The target is the tail terminator protein: MEAPITFPDVERLIIDNLKFRSEFAGVEIDNRPAADFDGKRKAVLVSRTGGAWVDDLHLDQPLVELEVYGPDKTAAHALSLLVRTALLQLRGTVYGSAVVHDVVETEAVRWFPDFNRPGANRYRTTVWLALRPVS

The starting antibody Fv, with each chain numbered sequentially: VH: EVQLVESGGGVVQPGRSLRLSCAASGFTFSDYSMHWVRQAPGRGLEWVAVIFSLGNLAHYVDSVKGRFTISRDNSKNTLYLQMNSLRAEDTAVYFCASERKSRSDALEYWGQGTLVTVSS VL: DIQMTQSPSSLSASVGDRVTITCRASQSVYSKLNWYQQKPGKAPNLLIFAASRLQSGVPSRFSGSGSGTEFTLTISSLQPEDFAAYYCLQSLDSPYTFGQGTRLEIK

Predicted structure:
Amino acid sequence: MEAPITFPDVERLIIDNLKFRSEFAGVEIDNRPAADFDGKRKAVLVSRTGGAWVDDLHLDQPLVELEVYGPDKTAAHALSLLVRTALLQLRGTVYGSAVVHDVVETEAVRWFPDFNRPGANRYRTTVWLALRPVS
Amino acid sequence: EVQLVESGGGVVQPGRSLRLSCAASGFTFSDYSMHWVRQAPGRGLEWVAVIFSLGNLAHYVDSVKGRFTISRDNSKNTLYLQMNSLRAEDTAVYFCASERKSRSDALEYWGQGTLVTVSS
Amino acid sequence: DIQMTQSPSSLSASVGDRVTITCRASQSVYSKLNWYQQKPGKAPNLLIFAASRLQSGVPSRFSGSGSGTEFTLTISSLQPEDFAAYYCLQSLDSPYTFGQGTRLEIK
């Protein structure tokens, strides 16, 4: 087996895509919550929760969870739909040494209470990405 | 070891153009967002521009919009800043910087800077 | 644009002193606040990221605290090599903005 191809950090790929978009101004976007985060403000948390890479095929298939918070349920939901649109627009883009070959919504935007933060307004969506090396 | 080396600074008259380069080594350049930050003599730091790897998106401070263009050539591991219609207030040391790879939006690696002087 | 205001603008202190520098944002930047040290004639170096996280290789006498609109950089026991300018940077929104800087002089 040849040395493994290094794929870029998919959490950063998604954060960079969302950052500085006008619809996300003032929204905290990160791959981990702030120390004092109570879940009651606009925020997007990006986490790779699974997926596998196949060294022989030079392919990474991350499963990524997006947790979207707002000051109320309506705001969190609206923000989650904007996130969904932005994620689907990643198809065909290049990030560092990889191209995003596909993005598939595996779990639609849904209300998902945060048992660690009582009273928080959270929606969740999950996507699969297919990443291949830029050849 | 990570290295960022700026070049292309010099003395120019107002209204002229100058192109800065930043040669990068020691990391996978195409995986990082790259920034320009400037510092006028005896003054503080001012963020100027960023270019992301993804789709080559770029953002600028208002004072340089329409005059400066940030770009990158990932095949040459090089960041550029094209500065047109230079003004006296653009006089500064220009630093290139790379975004921290720990996902905190921090500017972790910096070059030594290159001086641009705009004077009549 | 988010305005960042540092205080003090300059200060003198003795080796061994505890030094505190503050940075105030015109609106919440949550934890998207970073601290830099710049020695004369050199590029800035990252000290603190995410308001309170210490950069690798930075001495433990440096610490950061705060969130939202008010942030503090503390040097617990000042050393001669800490003579420098210090800057905060918000990295929440474009344009990224620095505080005006604090010049620290060692007596």

All structures and binding effects described here are inferred by computation rather than observed.

What happens if light-chain Tyr30, in CDR-L1, loses its hydroxyl through Y30F?

Prediction: The mutation is expected to be harmless but no help, so tyrosine stays. Phenylalanine still lies against target Glu28 and Arg41 but cannot hydrogen-bond to the target's Gly26 backbone. That bond may be worth little, or new heavy-chain packing on target Asp16 and Phe20 may offset its loss.

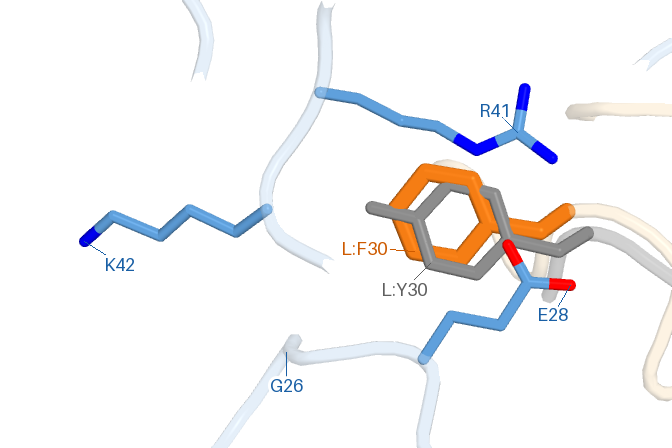
Light-chain Y30F, with the old side chain gray, the new one orange, and target Gly26, Glu28, Arg41 and Lys42 blue. Only one of the repeated predictions is pictured each time, with dashes for its possible hydrogen bonds; the discussion ignores those that don't recur across predictions.

What does reversing a charge in CDR-H3 do, as in heavy-chain D105R?

Prediction: The modelled interaction gets much weaker, and the candidate is dropped. Asp105 forms a salt bridge with target Lys19, whereas the arginine version cannot be placed reliably on the target. Turning an attraction into a repulsion is the likely cause.

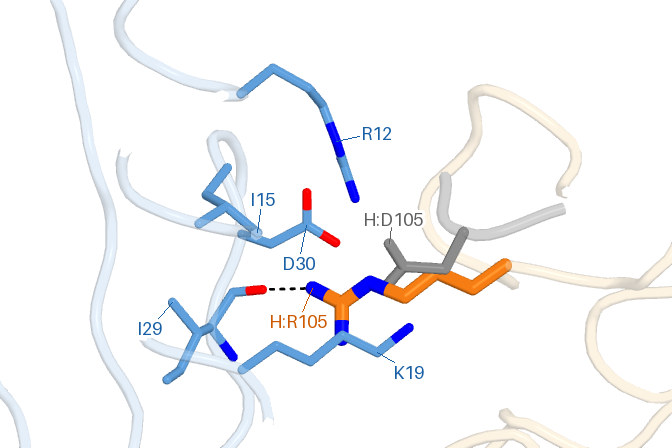
Heavy-chain D105R, with target Arg12, Lys19 and Asp30.

How does heavy-chain K101S fare, putting a short, neutral side chain in the same loop?

Prediction: It is predicted to be helpful and is carried forward. Lys101 has no lasting contact with the target, but serine settles against target Arg12. Removing a long, positive side chain may make that arginine easier to approach. Light-chain Leu92 also gains contact with target Glu28.

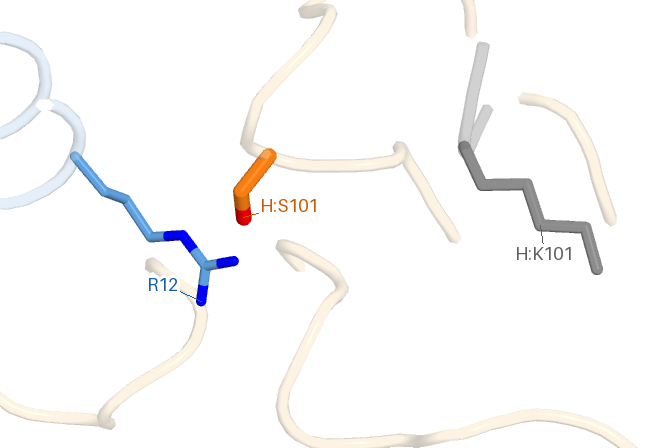
Heavy-chain K101S near target Arg12, with the old binder overlaid on the new pose.

What comes of exchanging one ring for another in CDR-H2, with heavy-chain H59F?

Prediction: The exchange is expected to hurt, so histidine remains. Both rings rest against target Phe20, and the candidate even gains hydrogen bonds elsewhere, to target Tyr95 and Lys19. The contacts do not explain this result.

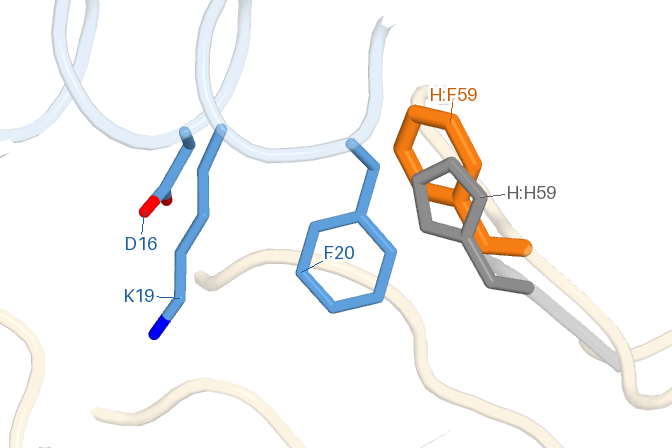
Heavy-chain H59F, with target Asp16, Lys19 and Phe20.

Does the extra methyl group of heavy-chain S102T matter in CDR-H3?

Prediction: The modelled interaction is essentially unchanged, and serine is kept. Ser102 only grazes target Asp30 and Asn31. Threonine does likewise and also brushes target Arg12, while heavy-chain Val50 meets target Phe20. Such a loosely engaged position probably gives a methyl group little to do.

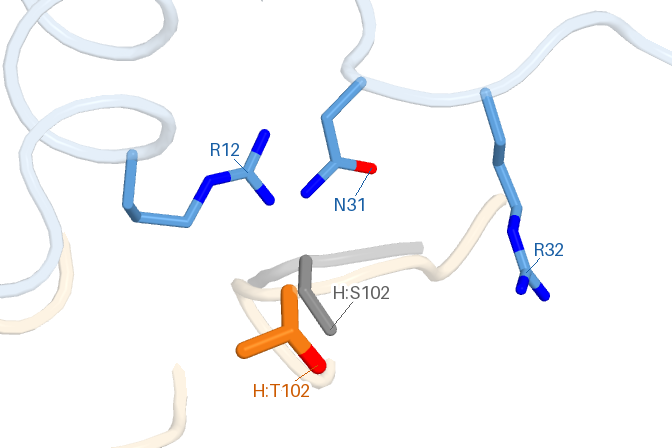
Heavy-chain S102T, with target Arg12, Asn31 and Arg32.

What if light-chain S94F replaces a small, polar CDR-L3 residue with a large aromatic one?

Prediction: This candidate is expected to be a stronger binder and becomes the best design so far. Serine touches target Phe20, while phenylalanine lies against target Lys19, whose long hydrocarbon stem can suit a ring.

The binder also shifts. Heavy-chain Ser30 and Asp31 gain contacts with target Gly96, Pro8 and Ser97, while heavy-chain Leu54 leaves target Gly96 and heavy-chain Leu57 leaves target Asp16 and Asn17. The benefit may come from this repositioning as well as the ring.

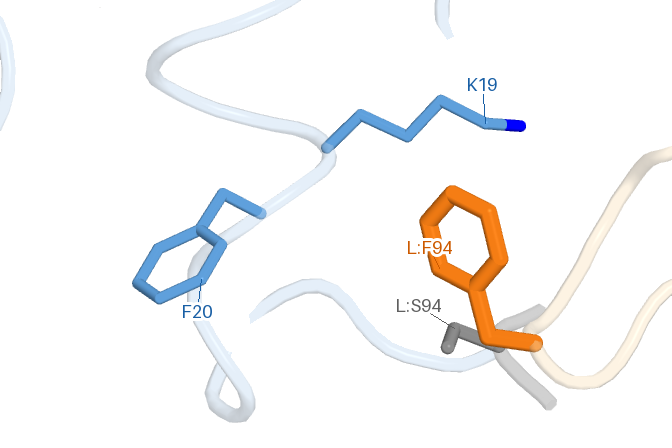
Light-chain S94F, with target Lys19 and Phe20.

How does CDR-L2 respond to the amide introduced by light-chain S52N?

Prediction: The mutation is predicted to be harmless, without any gain, and is not adopted. Serine and asparagine both just skim target Ala35, so this edge of the interface seems to accept either polar side chain.

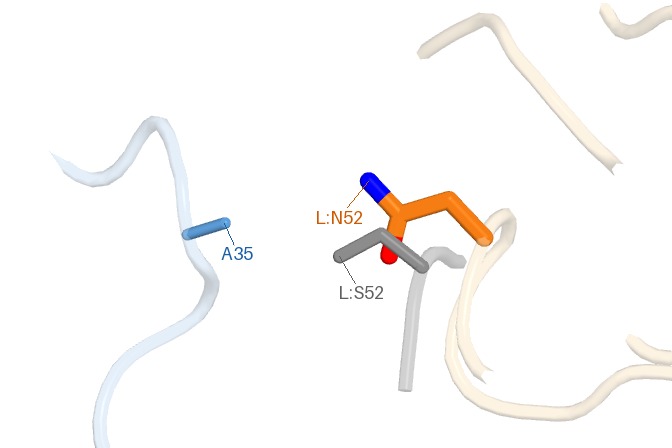
Light-chain S52N, with target Ala35.

What follows when light-chain K32Y trades a positive charge in CDR-L1 for an aromatic ring?

Prediction: A much weaker binder is expected, and lysine stays. Lys32 forms a salt bridge with target Asp30 and a hydrogen bond to the target's Ile29 backbone. Tyrosine leans on target Glu28 and offers Asp30 only a neutral hydrogen bond, probably a poor substitute. The binder also moves, pulling heavy-chain Ser30 and Asp31 out of their contacts with target Gly96, Pro8 and Ser97.

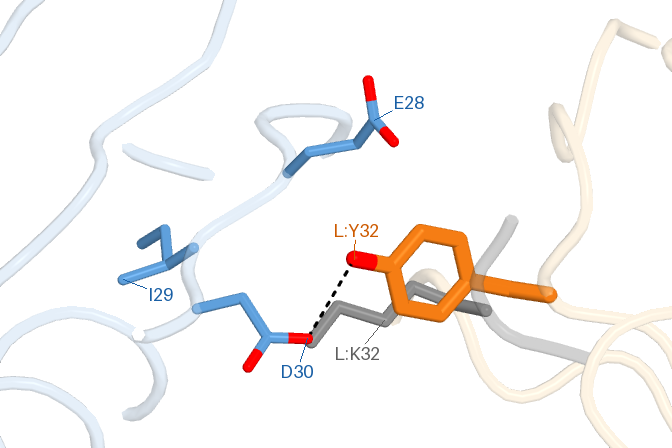
Light-chain K32Y, with target Glu28, Ile29 and Asp30.

Back in CDR-L2, what if light-chain S52G removes the side chain altogether?

Prediction: The modelled interaction gets weaker, so the candidate is set aside. The faint touch on target Ala35 disappears, and light-chain Phe94 loses contact with target Lys19. Since asparagine is tolerated here, the trouble may be glycine's added backbone flexibility rather than any need for serine itself.

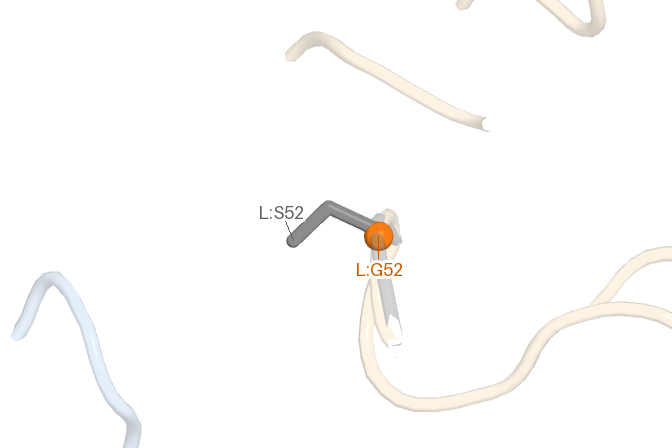
Light-chain S52G, with the old binder overlaid on the new pose and no target residue near enough to draw.

What is the effect of heavy-chain S33T, which keeps a CDR-H1 hydroxyl and adds a branch?

Prediction: It is predicted to be harmful and is not kept. Either residue hydrogen-bonds to target Asp16. With threonine, however, heavy-chain Asp31 loses its hydrogen bonds to target Ser97, and heavy-chain Leu54 parts from target Asn17. The branch may nudge the surrounding loops out of place.

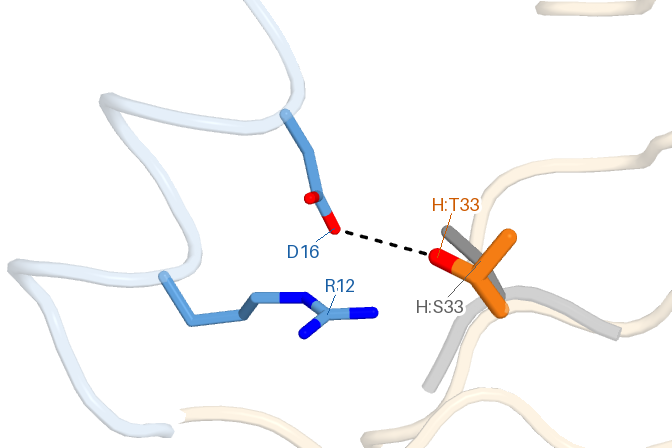
Heavy-chain S33T, with target Arg12 and Asp16.

How about a larger side chain nearby in CDR-H1, through heavy-chain S30Y?

Prediction: The mutation is expected to hurt, leaving the best design so far unchanged. Ser30 fits against target Gly96, whereas tyrosine gives up that contact and merely brushes target Arg12. Neighboring heavy-chain Asp31 also loses its hydrogen bonds to target Ser97. The ring is perhaps too bulky to sit where serine does.

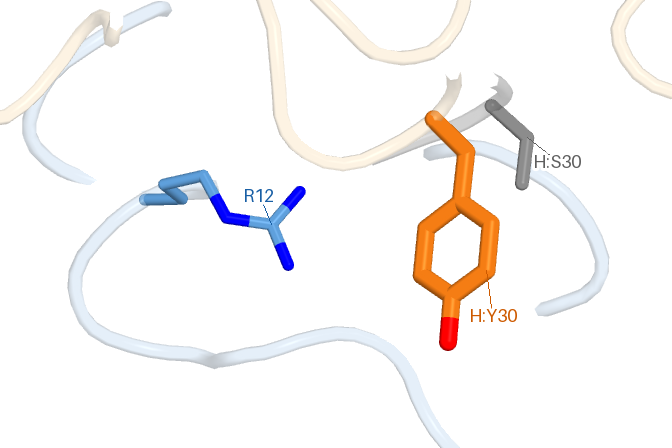
Heavy-chain S30Y near target Arg12, with the old binder overlaid on the new pose.

What happens when heavy-chain D105P puts a proline into CDR-H3?

Prediction: This is predicted to be very harmful, and aspartate is retained. In the best design so far, Asp105 lies against target Lys19 and forms salt bridges with both it and target Arg12. With proline, no dependable binding arrangement emerges. Proline may distort the loop, but the similar result with arginine points to the lost negative charge as a shared cause.

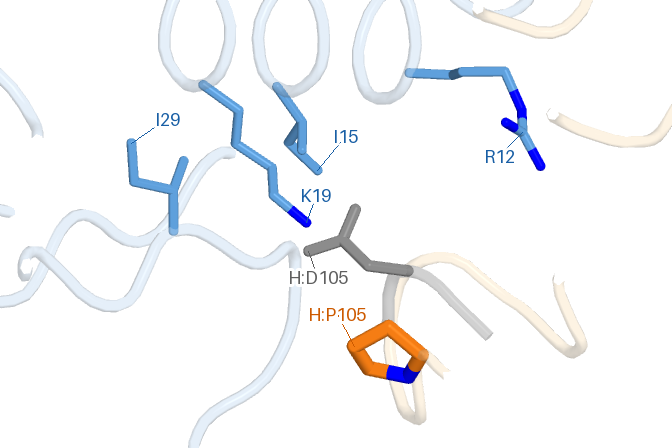
Heavy-chain D105P, with target Arg12, Ile15, Lys19 and Ile29.

What if light-chain Y30G takes the whole ring out of that CDR-L1 position?

Prediction: The modelled interaction gets stronger, and the mutation is carried forward. Tyrosine presses against target Glu28 and Arg41, which glycine hardly reaches. In exchange, the backbone of neighboring light-chain Ser31 gains a hydrogen bond to Glu28, suggesting that less bulk or more flexibility lets the loop settle differently.

Farther away, heavy-chain Tyr32 meets target Arg12, and heavy-chain Asp31 trades its hydrogen bonds with target Ser97 for one from its own backbone to target Tyr95. Losing the Ser97 bonds is therefore not always costly.

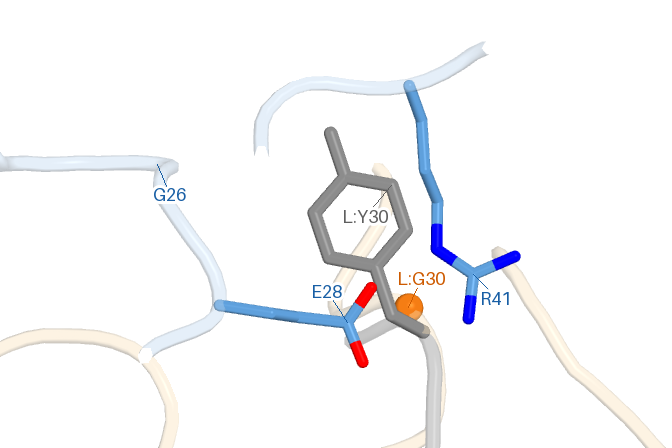
Light-chain Y30G, with target Gly26, Glu28 and Arg41.

How does light-chain Y96K fare, replacing a CDR-L3 ring with a positive charge?

Prediction: The candidate is expected to be a weaker binder and is discarded. Tyr96 rests against target Lys19, while the new lysine finds no stable partner on the target. Light-chain Ser91, Leu92 and Phe94 also lose hold of Lys19, which gains a salt bridge with heavy-chain Glu99. Removing the ring and adding a like charge probably displaces Lys19 from CDR-L3.

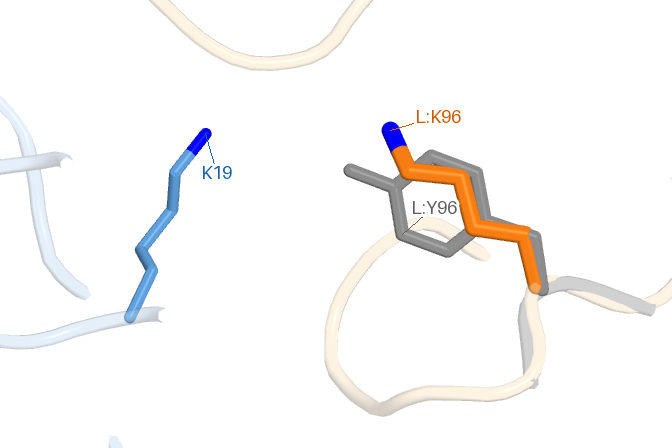
Light-chain Y96K, with target Lys19.

The best design overall combines heavy-chain K101S with light-chain S94F and Y30G, and is expected to be a much stronger binder than the starting antibody. Its interface is modelled with confidence.

Its sequence is: VH: EVQLVESGGGVVQPGRSLRLSCAASGFTFSDYSMHWVRQAPGRGLEWVAVIFSLGNLAHYVDSVKGRFTISRDNSKNTLYLQMNSLRAEDTAVYFCASERSSRSDALEYWGQGTLVTVSS VL: DIQMTQSPSSLSASVGDRVTITCRASQSVGSKLNWYQQKPGKAPNLLIFAASRLQSGVPSRFSGSGSGTEFTLTISSLQPEDFAAYYCLQSLDFPYTFGQGTRLEIK

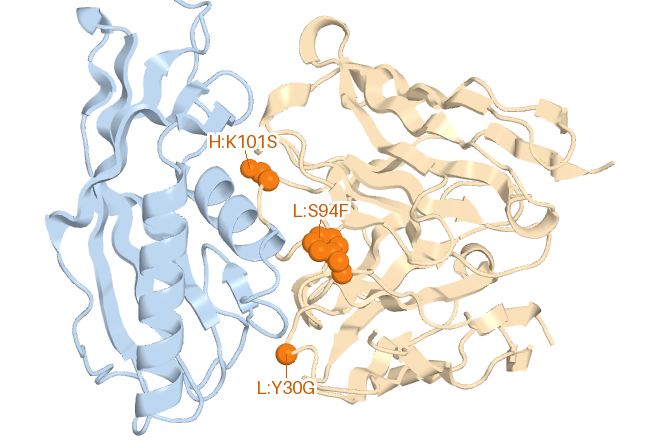
The final complex, with the target pale blue, the binder pale orange, and side chains that differ from the start as orange spheres.

Against this target, the predictions favor a binder that surrounds target Lys19. That means a negative charge at heavy-chain position 105, aromatic rings at light-chain positions 94 and 96, and backbone hydrogen bonds from light-chain Ser91 and Leu92. They also favor a positive lysine at light-chain position 32, facing target Asp30. Heavy-chain Phe52, Leu57 and His59 cover target Phe20, and heavy-chain Leu54 rests on target Asn17 and Tyr95. Of these CDR-H2 residues only His59 is tested, and it is preferred over phenylalanine.

Around that core, the predictions favor small residues: serine at heavy-chain positions 30, 33 and 101, and glycine at light-chain position 30. Modest polar swaps appear neutral at heavy-chain position 102 and light-chain position 52, although glycine is disfavored at the latter. The changes to avoid are added bulk at the CDR-H1 serines, lysine in place of light-chain Tyr96 and, with the largest predicted cost, giving up the salt bridges of heavy-chain Asp105 or light-chain Lys32.